# Replacements in a nanobody against a RecA-dependent nuclease

The target was the recombination enhancement, RecA-dependent nuclease from Oxalobacteraceae.

Target sequence: MKRSSTVAEKRHMQRVAEMGCIVCSHIYDHKDTPAQVHHVRVNHGWGRSSHFMTIPLCVEHHTGKTGVHSMGRDEFESLHGYSELRLLEIVQDKLGVN

Starting nanobody, numbered sequentially: QVQLVESGGGLVQAGGSLRLSCAASGFTKPILIMYWYRQAPGKEREWVAAINLNNGDAEYADSVKGRFTISRDNAKNTVYLQMNSLKPEDTAVYYCYVVKGEEYWGQGTQVTVSA

Folding the sequences together gives this model.
């Protein structure tokens, strides 16, 4: 069954996706890499997180070999130098969460 | 020093209401979003609601939509969670949460909903 989102949730996730991959742009200085929306989870949390807790990741950094889903949280941070939570701060600061 | 302080928990019969508060202090940068999480006995924490402090946009978990309302008082750096039509399944410790590079959790406030 498809889940519906409010207009505000959809607008926020669209703005996140439109940034392009935050790893490519912020860490590796490559702009405009197409991105998927990744929900960041709290430590020791289960289930769905808020749509505000989202960062844009390209296929490689989302599910690819160097991506957070493939490497896991700790190895992703070790490789790229930024945790998901730090990237989330950067994303939210750039968007101003408007 | 960063603090998040929840209050307003208690014991209530099913169908009743409670209003939770979360007061934030000690942050040196503006808080952009505040979240409510809850943790039922024997379960992991789950997200309940969030509010954008700049524009007031709110988001709710499906299990609480239509029953819970999150709101803000930016002058007091405080958010509220109005919980109506409470069910025994809402029984949990409710946590206020902020993420700003690091995770910040309040100590929690107990909500108990009797049948």
């Amino acid at each position: 069954m498809k889940r519906s989102s409010t207009v505000a949730e959809k607008r926020h996730m669209q703005r996140v996706a439109e940034m392009g991959c935050i790893v490519c742009s912020h860490i590796y200085d490559h702009k405009d890499t197409p991105a998927q929306v990744h929900h960041v989870r709290v430590n020791h949390g289960w289930g769905r997180s808020s749509h505000f807790m989202t960062i844009p990741l390209c296929v490689e950094h989302h599910t690819g070999k160097t991506g957070v889903h493939s490497m896991g949280r700790d190895e992703f941070e070790s490789l790229h130098g930024y945790s998901e939570l730090r990237l989330l701060e950067i994303v939210q600061d750039k968007l101003g969460v408007n | 020093q960063v603090q998040l302080v929840e209050s307003g928990g208690g014991l209530v019969q099913a169908g009743g209401s409670l209003r939770l508060s979360c007061a934030a202090s000690g942050f040196t940068k503006p808080i952009l979003i505040m979240y409510w999480y809850r943790q039922a006995p024997g379960k992991e924490r789950e997200w309940v609601a969030a509010i954008n402090l700049n524009n007031g946009d709110a988001e709710y978990a499906d299990s609480v939509k239509g029953r819970f309302t999150i709101s803000r008082d930016n002058a007091k750096n405080t958010v509220y969670l109005q919980m109506n039509s409470l069910k025994p399944e809402d029984t949990a410790v409710y946590y206020c949460y902020v993420v700003k590079g690091e995770e910040y959790w309040g100590q929690g406030t107990q909500v108990t909903v009797s049948a």

All structures and binding outcomes here were predicted computationally, and none was measured.

## Round 1: Ile33→Leu/Glu59→Arg/Tyr97→Leu/Gly101→Asn

Binder Ile33 lay against target Phe52, Glu59 hydrogen-bonded to target Ser50 and His51, Tyr97 covered target Val42 and Met53, and Gly101 made only glancing contact. The variant scored far below the starting design. The model could not place it reliably, leaving the cause unclear.

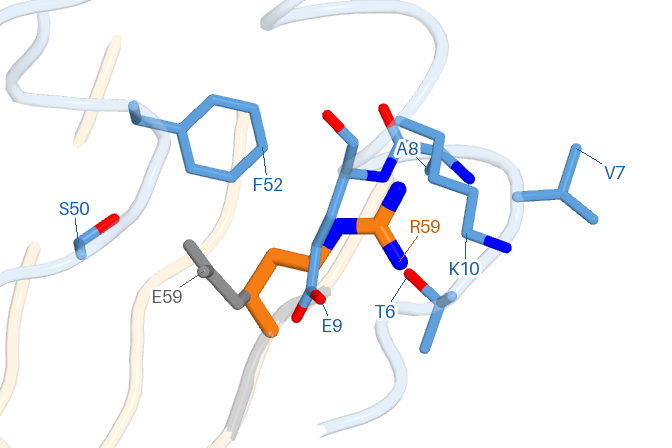
Glu59→Arg overlaid on the earlier pose near target Glu9, Ser50 and Phe52, with the old side chain gray, the new orange and target residues blue. These views use one predicted model apiece and draw its polar contacts as dashes; the text follows the consensus of the predictions, so the two can differ.

## Round 2: Asn54→Tyr/Glu59→Asn/Lys100→Arg

Binder Asn54 brushed the target's C-terminus, Glu59 bonded to target Ser50 and His51, and Lys100 formed a salt bridge with target Asp93. These replacements were predicted to be deleterious. Tyr54 reached target Gly96 and Arg100 added a bridge to target Glu89, but Asn59 lost the bond to the target's His51 backbone. That loss, with reduced packing elsewhere, may have outweighed the gains.

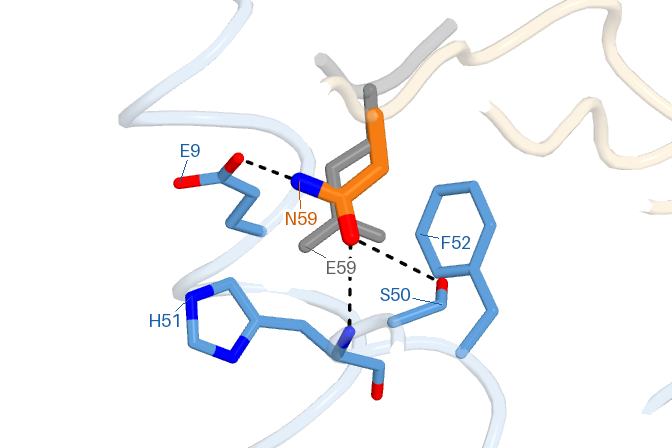
Glu59→Asn beside target Glu9, Ser50, His51 and Phe52.

## Round 3: Tyr97→Leu

Tyr97, in the binder's CDR3 loop, rested on target Val42 and Met53. Leucine ranked better, and this design became the incumbent. Leu97 only grazed Val42, but framework Glu44 and Arg45 gained packing and a backbone hydrogen bond, respectively, with target His44. Removing the bulky ring plausibly let this target loop settle against the framework.

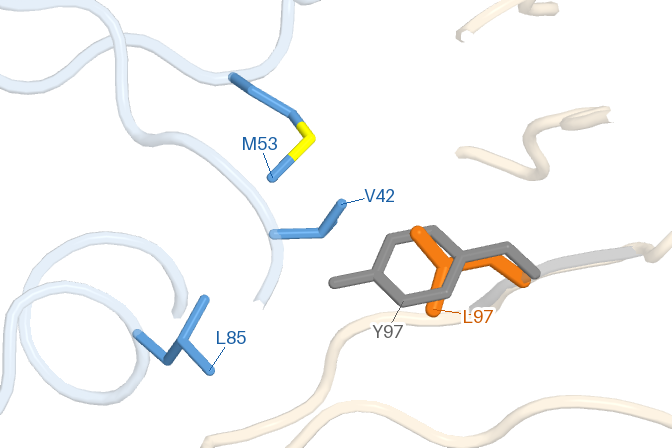
Tyr97→Leu with target Val42, Met53 and Leu85.

## Round 4: Tyr35→Ser/Ala50→Asn/Gly56→Lys/Asp57→Asn

Binder Tyr35 contacted target Ser50, Met53 and Gln92, Ala50 met target Phe52, and Asp57 met target Ala8; Gly56 had no stable partner. The combination was computed to be strongly unfavorable. Asn50 bonded to target Ser50, but the other new residues held no lasting contact. Losing the tyrosine's broad surface was a likely, though unisolated, cause.

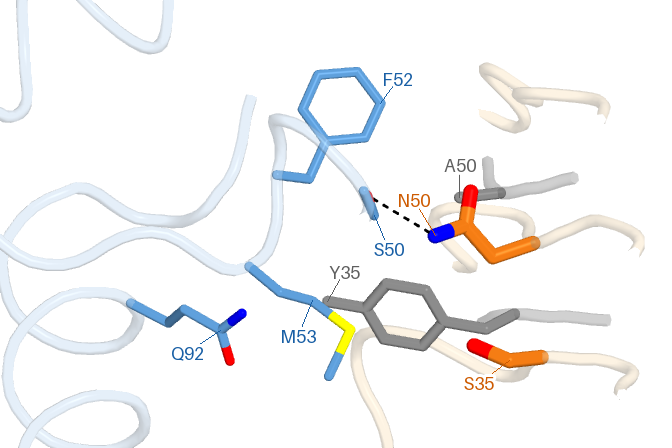
Tyr35→Ser/Ala50→Asn with target Ser50, Phe52, Met53 and Gln92.

## Round 5: Lys29→Tyr/Asn54→Asp/Asp57→Glu/Val99→Pro

Binder Lys29 paired with target Asp93, Asn54 and Asp57 touched target Val97 and Ala8, and Val99 sat against target Leu85 and Leu88. The variant ranked far worse than the incumbent. The salt bridge vanished, while Asp54, Glu57 and Pro99 shifted to target Asn98, Phe52 and Met53. Proline, which restricts the backbone, may have distorted CDR3.

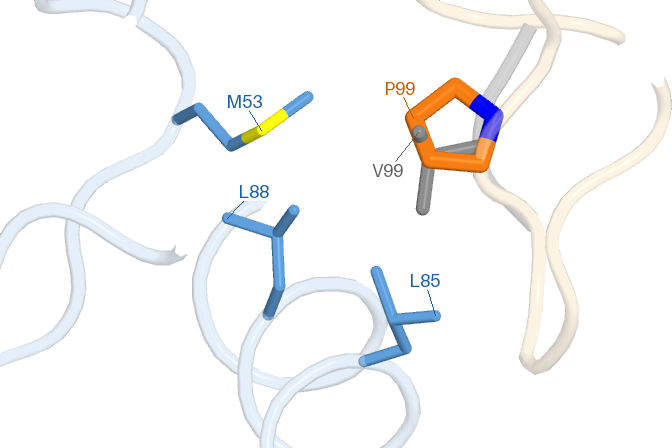
Val99→Pro among target Met53, Leu85 and Leu88.

## Round 6: Tyr35→Trp/Ala50→Met/Asn54→Thr/Val99→Phe

Binder Tyr35, Ala50 and Val99 together covered target Phe52, Met53, Leu85 and Leu88, while Asn54 touched target Val97. By the model, the result was much less likely to bind. No dependable pose emerged; enlarging three side chains at once may have overcrowded this hydrophobic surface.

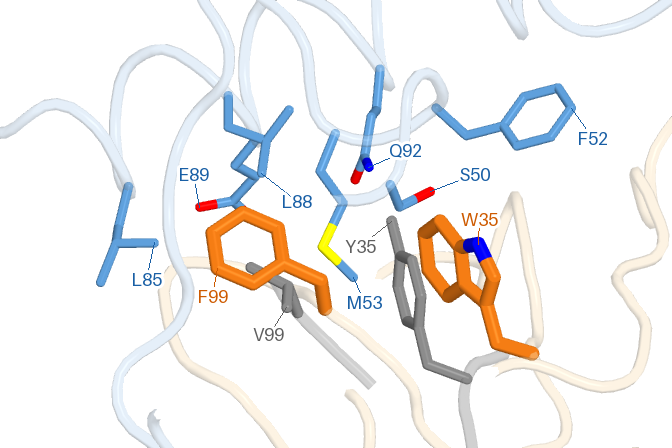
Tyr35→Trp/Val99→Phe near target Phe52, Met53, Leu85 and Leu88.

## Round 7: Lys29→Arg/Leu53→Asn/Lys100→Arg

Both binder lysines paired with target Asp93, whereas Leu53 had no consistent contact. The set was predicted to be neutral, and the incumbent stayed. Both arginines kept the pairing and Arg100 also bridged to target Glu89, suggesting that either positive side chain could serve.

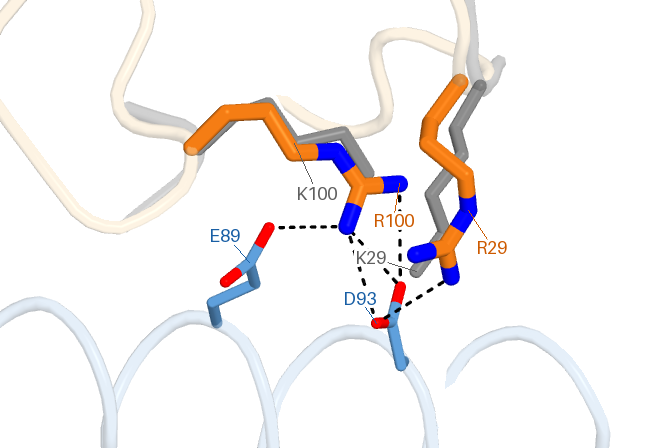
Lys29→Arg/Lys100→Arg facing target Glu89 and Asp93.

## Round 8: Lys100→Arg

Binder Lys100 lay along target Glu89 while pairing with Asp93. Arginine alone scored about level with the incumbent and was not kept. It bridged both acids, but binder Gly101 lost a backbone hydrogen bond to Glu89, perhaps cancelling any gain.

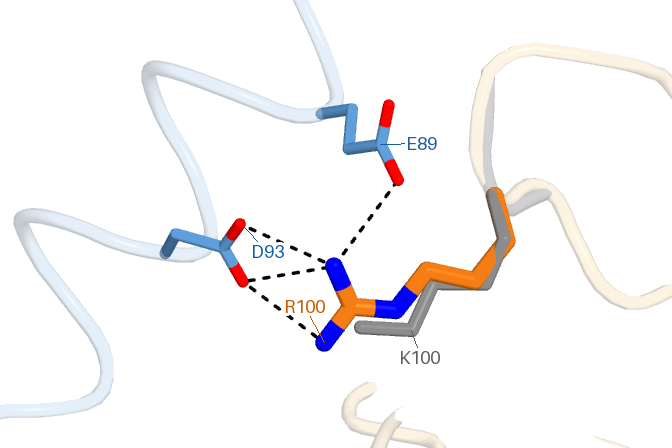
Lys100→Arg with target Glu89 and Asp93.

## Round 9: Lys29→Arg/Leu32→Ser/Glu59→Asp/Lys100→Arg

The binder's two lysines bridged to target Asp93, Leu32 leaned on target Gln92 and Val97, and Glu59 engaged target Arg48, Ser50 and His51. Computed to be favorable, all four replacements were carried forward.

Ser32 hydrogen-bonded to the target's Val97 backbone. Asp59 gave up the Arg48 salt bridge but added a bond to His51, and both arginines paired with target Glu89. Because the arginines had looked neutral earlier, the short polar residues at 32 and 59 were the likelier contributors, although neither was tested alone.

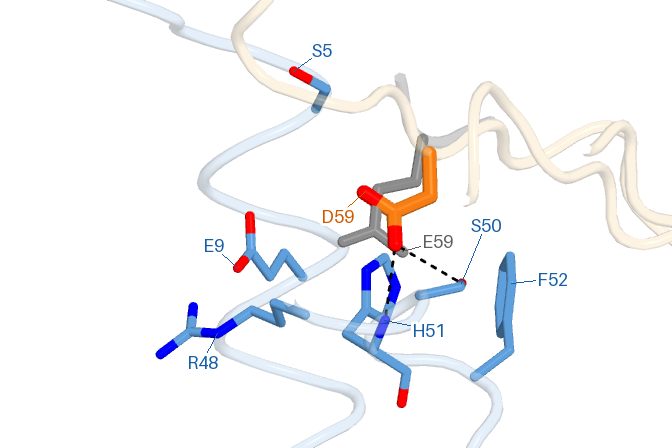
Glu59→Asp among target Glu9, Arg48, Ser50 and His51.

## Round 10: Ser32→Tyr/Asn52→Leu/Arg100→Ser/Glu103→Gln

Binder Ser32 and Glu103 bonded to the target backbone at Val97 and Asn43, Asn52 touched target Phe52, and Arg100 bridged target Glu89 and Asp93. This design scored far below the incumbent. Tyr32 found packing around target Gln92 and Leu52 stayed on Phe52, but both hydrogen bonds and both bridges disappeared. Packing apparently could not replace those polar links.

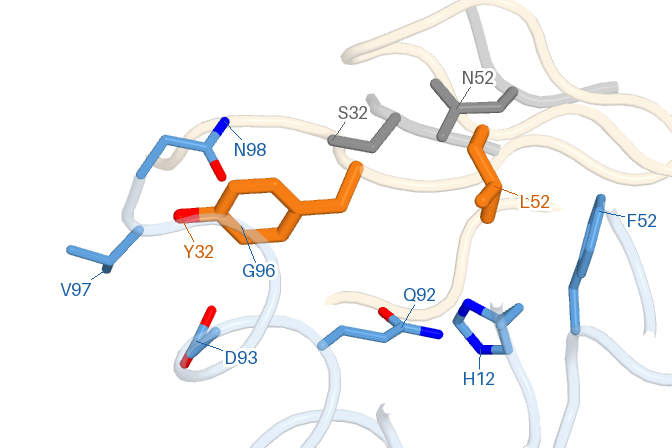
Ser32→Tyr/Asn52→Leu near target Phe52, Gln92 and Val97.

## Round 11: Met34→Arg/Asp57→Glu/Ala58→Thr

Binder Met34 had no persistent target contact, Asp57 skimmed target Ala8 and Phe52, and Ala58 skimmed target Ser5. The trio was predicted to be beneficial and joined the incumbent. The new residues made similarly little contact, although binder Ser32 gained a backbone hydrogen bond to target Asn98. The contacts did not clearly explain the improvement.

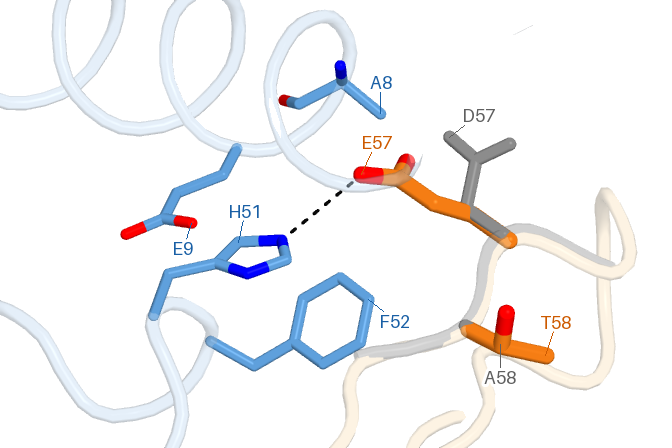
Asp57→Glu/Ala58→Thr near target Ala8, His51 and Phe52.

## Round 12: Ile51→Ala

Binder Ile51 scarcely reached target Phe52. Alanine ranked worse. Its own contact was equally faint, but binder Arg100 lost its bridge to target Asp93. The effect was probably indirect, with isoleucine supporting the nanobody's fold around CDR2.

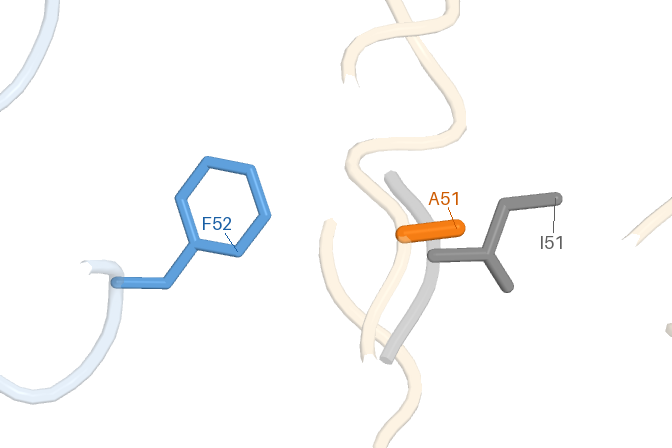
Ile51→Ala beside target Phe52.

## Round 13: Ile33→Ala

Ile33, in the binder's CDR1, contacted target Phe52 and Val97. Shortening it was computed to be highly unfavorable. Ala33 lost both contacts, neighboring Ser32 lost its bonds to the target's C-terminus, and binder Tyr35 left Phe52. Isoleucine thus appeared both to fill a hydrophobic space and to position its neighbors.

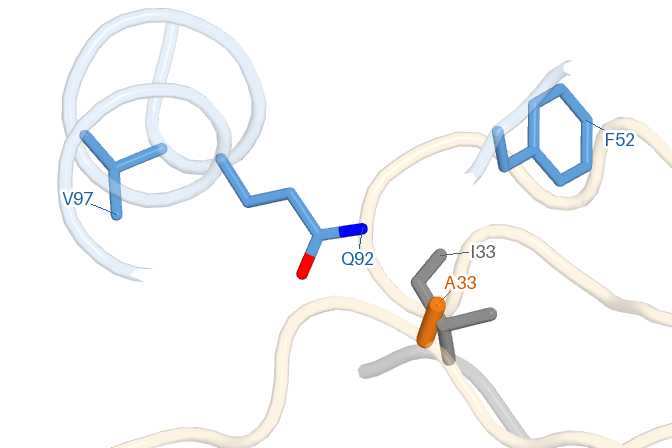
Ile33→Ala with target Phe52, Gln92 and Val97.

## Round 14: Ile33→Phe/Asp59→Ala/Gly101→Arg

Binder Ile33 spanned target Phe52 and Val97, Asp59 bonded to target Ser50 and His51, and Gly101 lay near target Arg86. The model made this variant far less likely to bind. Phe33 kept Phe52 but lost Val97, Ala59 lost the hydrogen bonds, and Arg101 brought positive charge against Arg86. Any of these could have contributed.

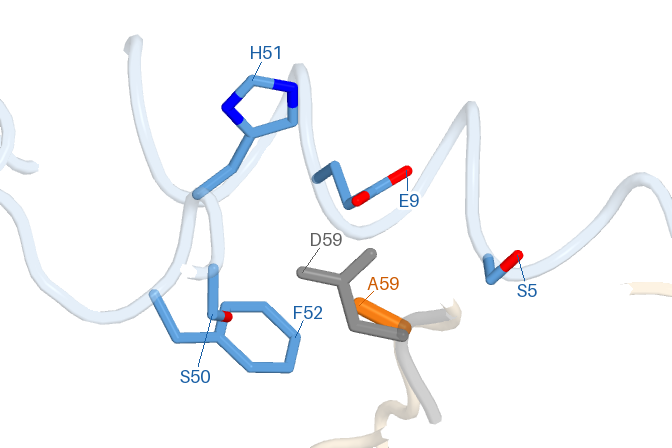
Asp59→Ala near target Glu9, Ser50, His51 and Phe52.

## Round 15: Tyr35→Ser/Glu57→Ile/Thr58→Lys/Asp59→Arg

Binder Tyr35 and Asp59 together held the target stretch from Ser50 to Met53, with Glu57 and Thr58 at its fringe. The replacements were predicted to be severely deleterious. No trustworthy pose was available to explain this, but earlier variants containing Ser35 or Arg59 had also fared badly.

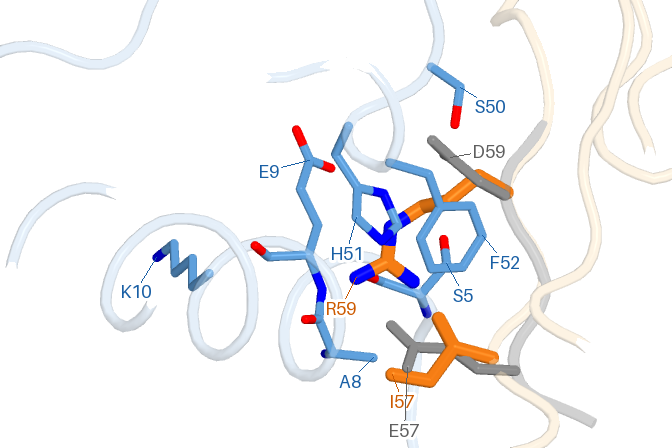
Glu57→Ile/Asp59→Arg overlaid on the earlier pose near target Ala8, Glu9, Ser50 and His51.

## Round 16: Arg29→Phe/Ile31→Val/Glu103→Asp

Binder Arg29 and Ile31 grazed target Asp93 and Asn98, while Glu103 contacted target Val42, Asn43 and Leu85. The variant ranked far worse. Its placement was uncertain, so it remained conjecture that the shorter aspartate fell short of the Asn43 backbone.

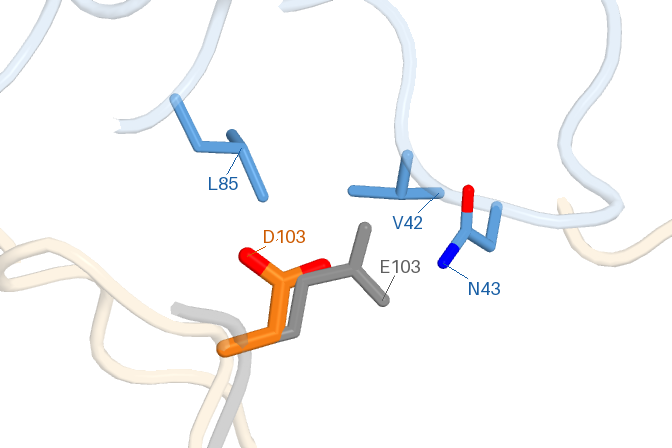
Glu103→Asp overlaid on the earlier pose beside target Val42, Asn43 and Leu85.

## Round 17: Ile31→Asp/Ser32→Asp/Ile51→Val/Arg100→His

Binder Ser32 bonded to target Val97 and Asn98, and Arg100 bridged target Glu89 and Asp93; both isoleucines made marginal contact. The set scored below the incumbent. Asp31 reached target Val97, but Asp32 lost the hydrogen bonds and His100 the salt bridges. Histidine, usually uncharged, probably suited the acidic patch less well.

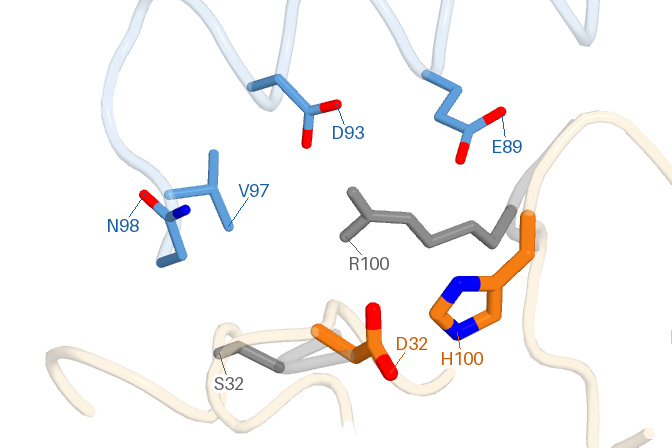
Ser32→Asp/Arg100→His with target Glu89, Asp93, Val97 and Asn98.

## The resulting design

The best design came from round 11 and ranked far better than the start, with a confidently predicted interface. It carried Lys29→Arg/Leu32→Ser/Met34→Arg/Asp57→Glu/Ala58→Thr/Glu59→Asp/Tyr97→Leu/Lys100→Arg.

Final sequence: QVQLVESGGGLVQAGGSLRLSCAASGFTRPISIRYWYRQAPGKEREWVAAINLNNGETDYADSVKGRFTISRDNAKNTVYLQMNSLKPEDTAVYYCLVVRGEEYWGQGTQVTVSA

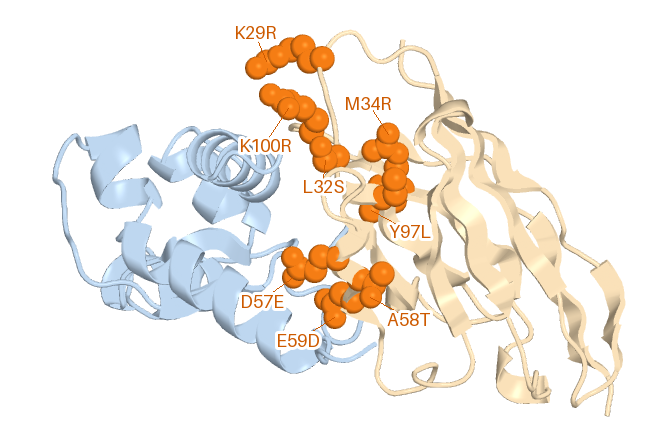
The final complex, with the target pale blue, the binder pale orange and replaced side chains as orange spheres.

## What this target wants from a binder

The predictions favored closely fitting hydrophobic side chains: binder Ile33 and Tyr35 around target Phe52, Val99 on target Leu85, and leucine rather than tyrosine at binder position 97. Single replacements supported the choices at 33 and 97, as well as keeping binder Ile51; evidence for the rest came mainly from combinations and contacts.

Around that center, they favored hydrogen-bonding residues: binder Ser32 at the target's C-terminus, Asp59 at target Ser50 and His51, and Glu103 at target Asn43. Lysine or arginine at binder position 100 suited target Glu89 and Asp93, while framework residues 44 and 45 held the target's His44 to Trp46 loop.

The predictions disfavored shrinking binder Ile33 or Ile51 to alanine, along with combinations that replaced Tyr35, Val99 or Glu103, or removed the acid at 59 or the positive charge at 100.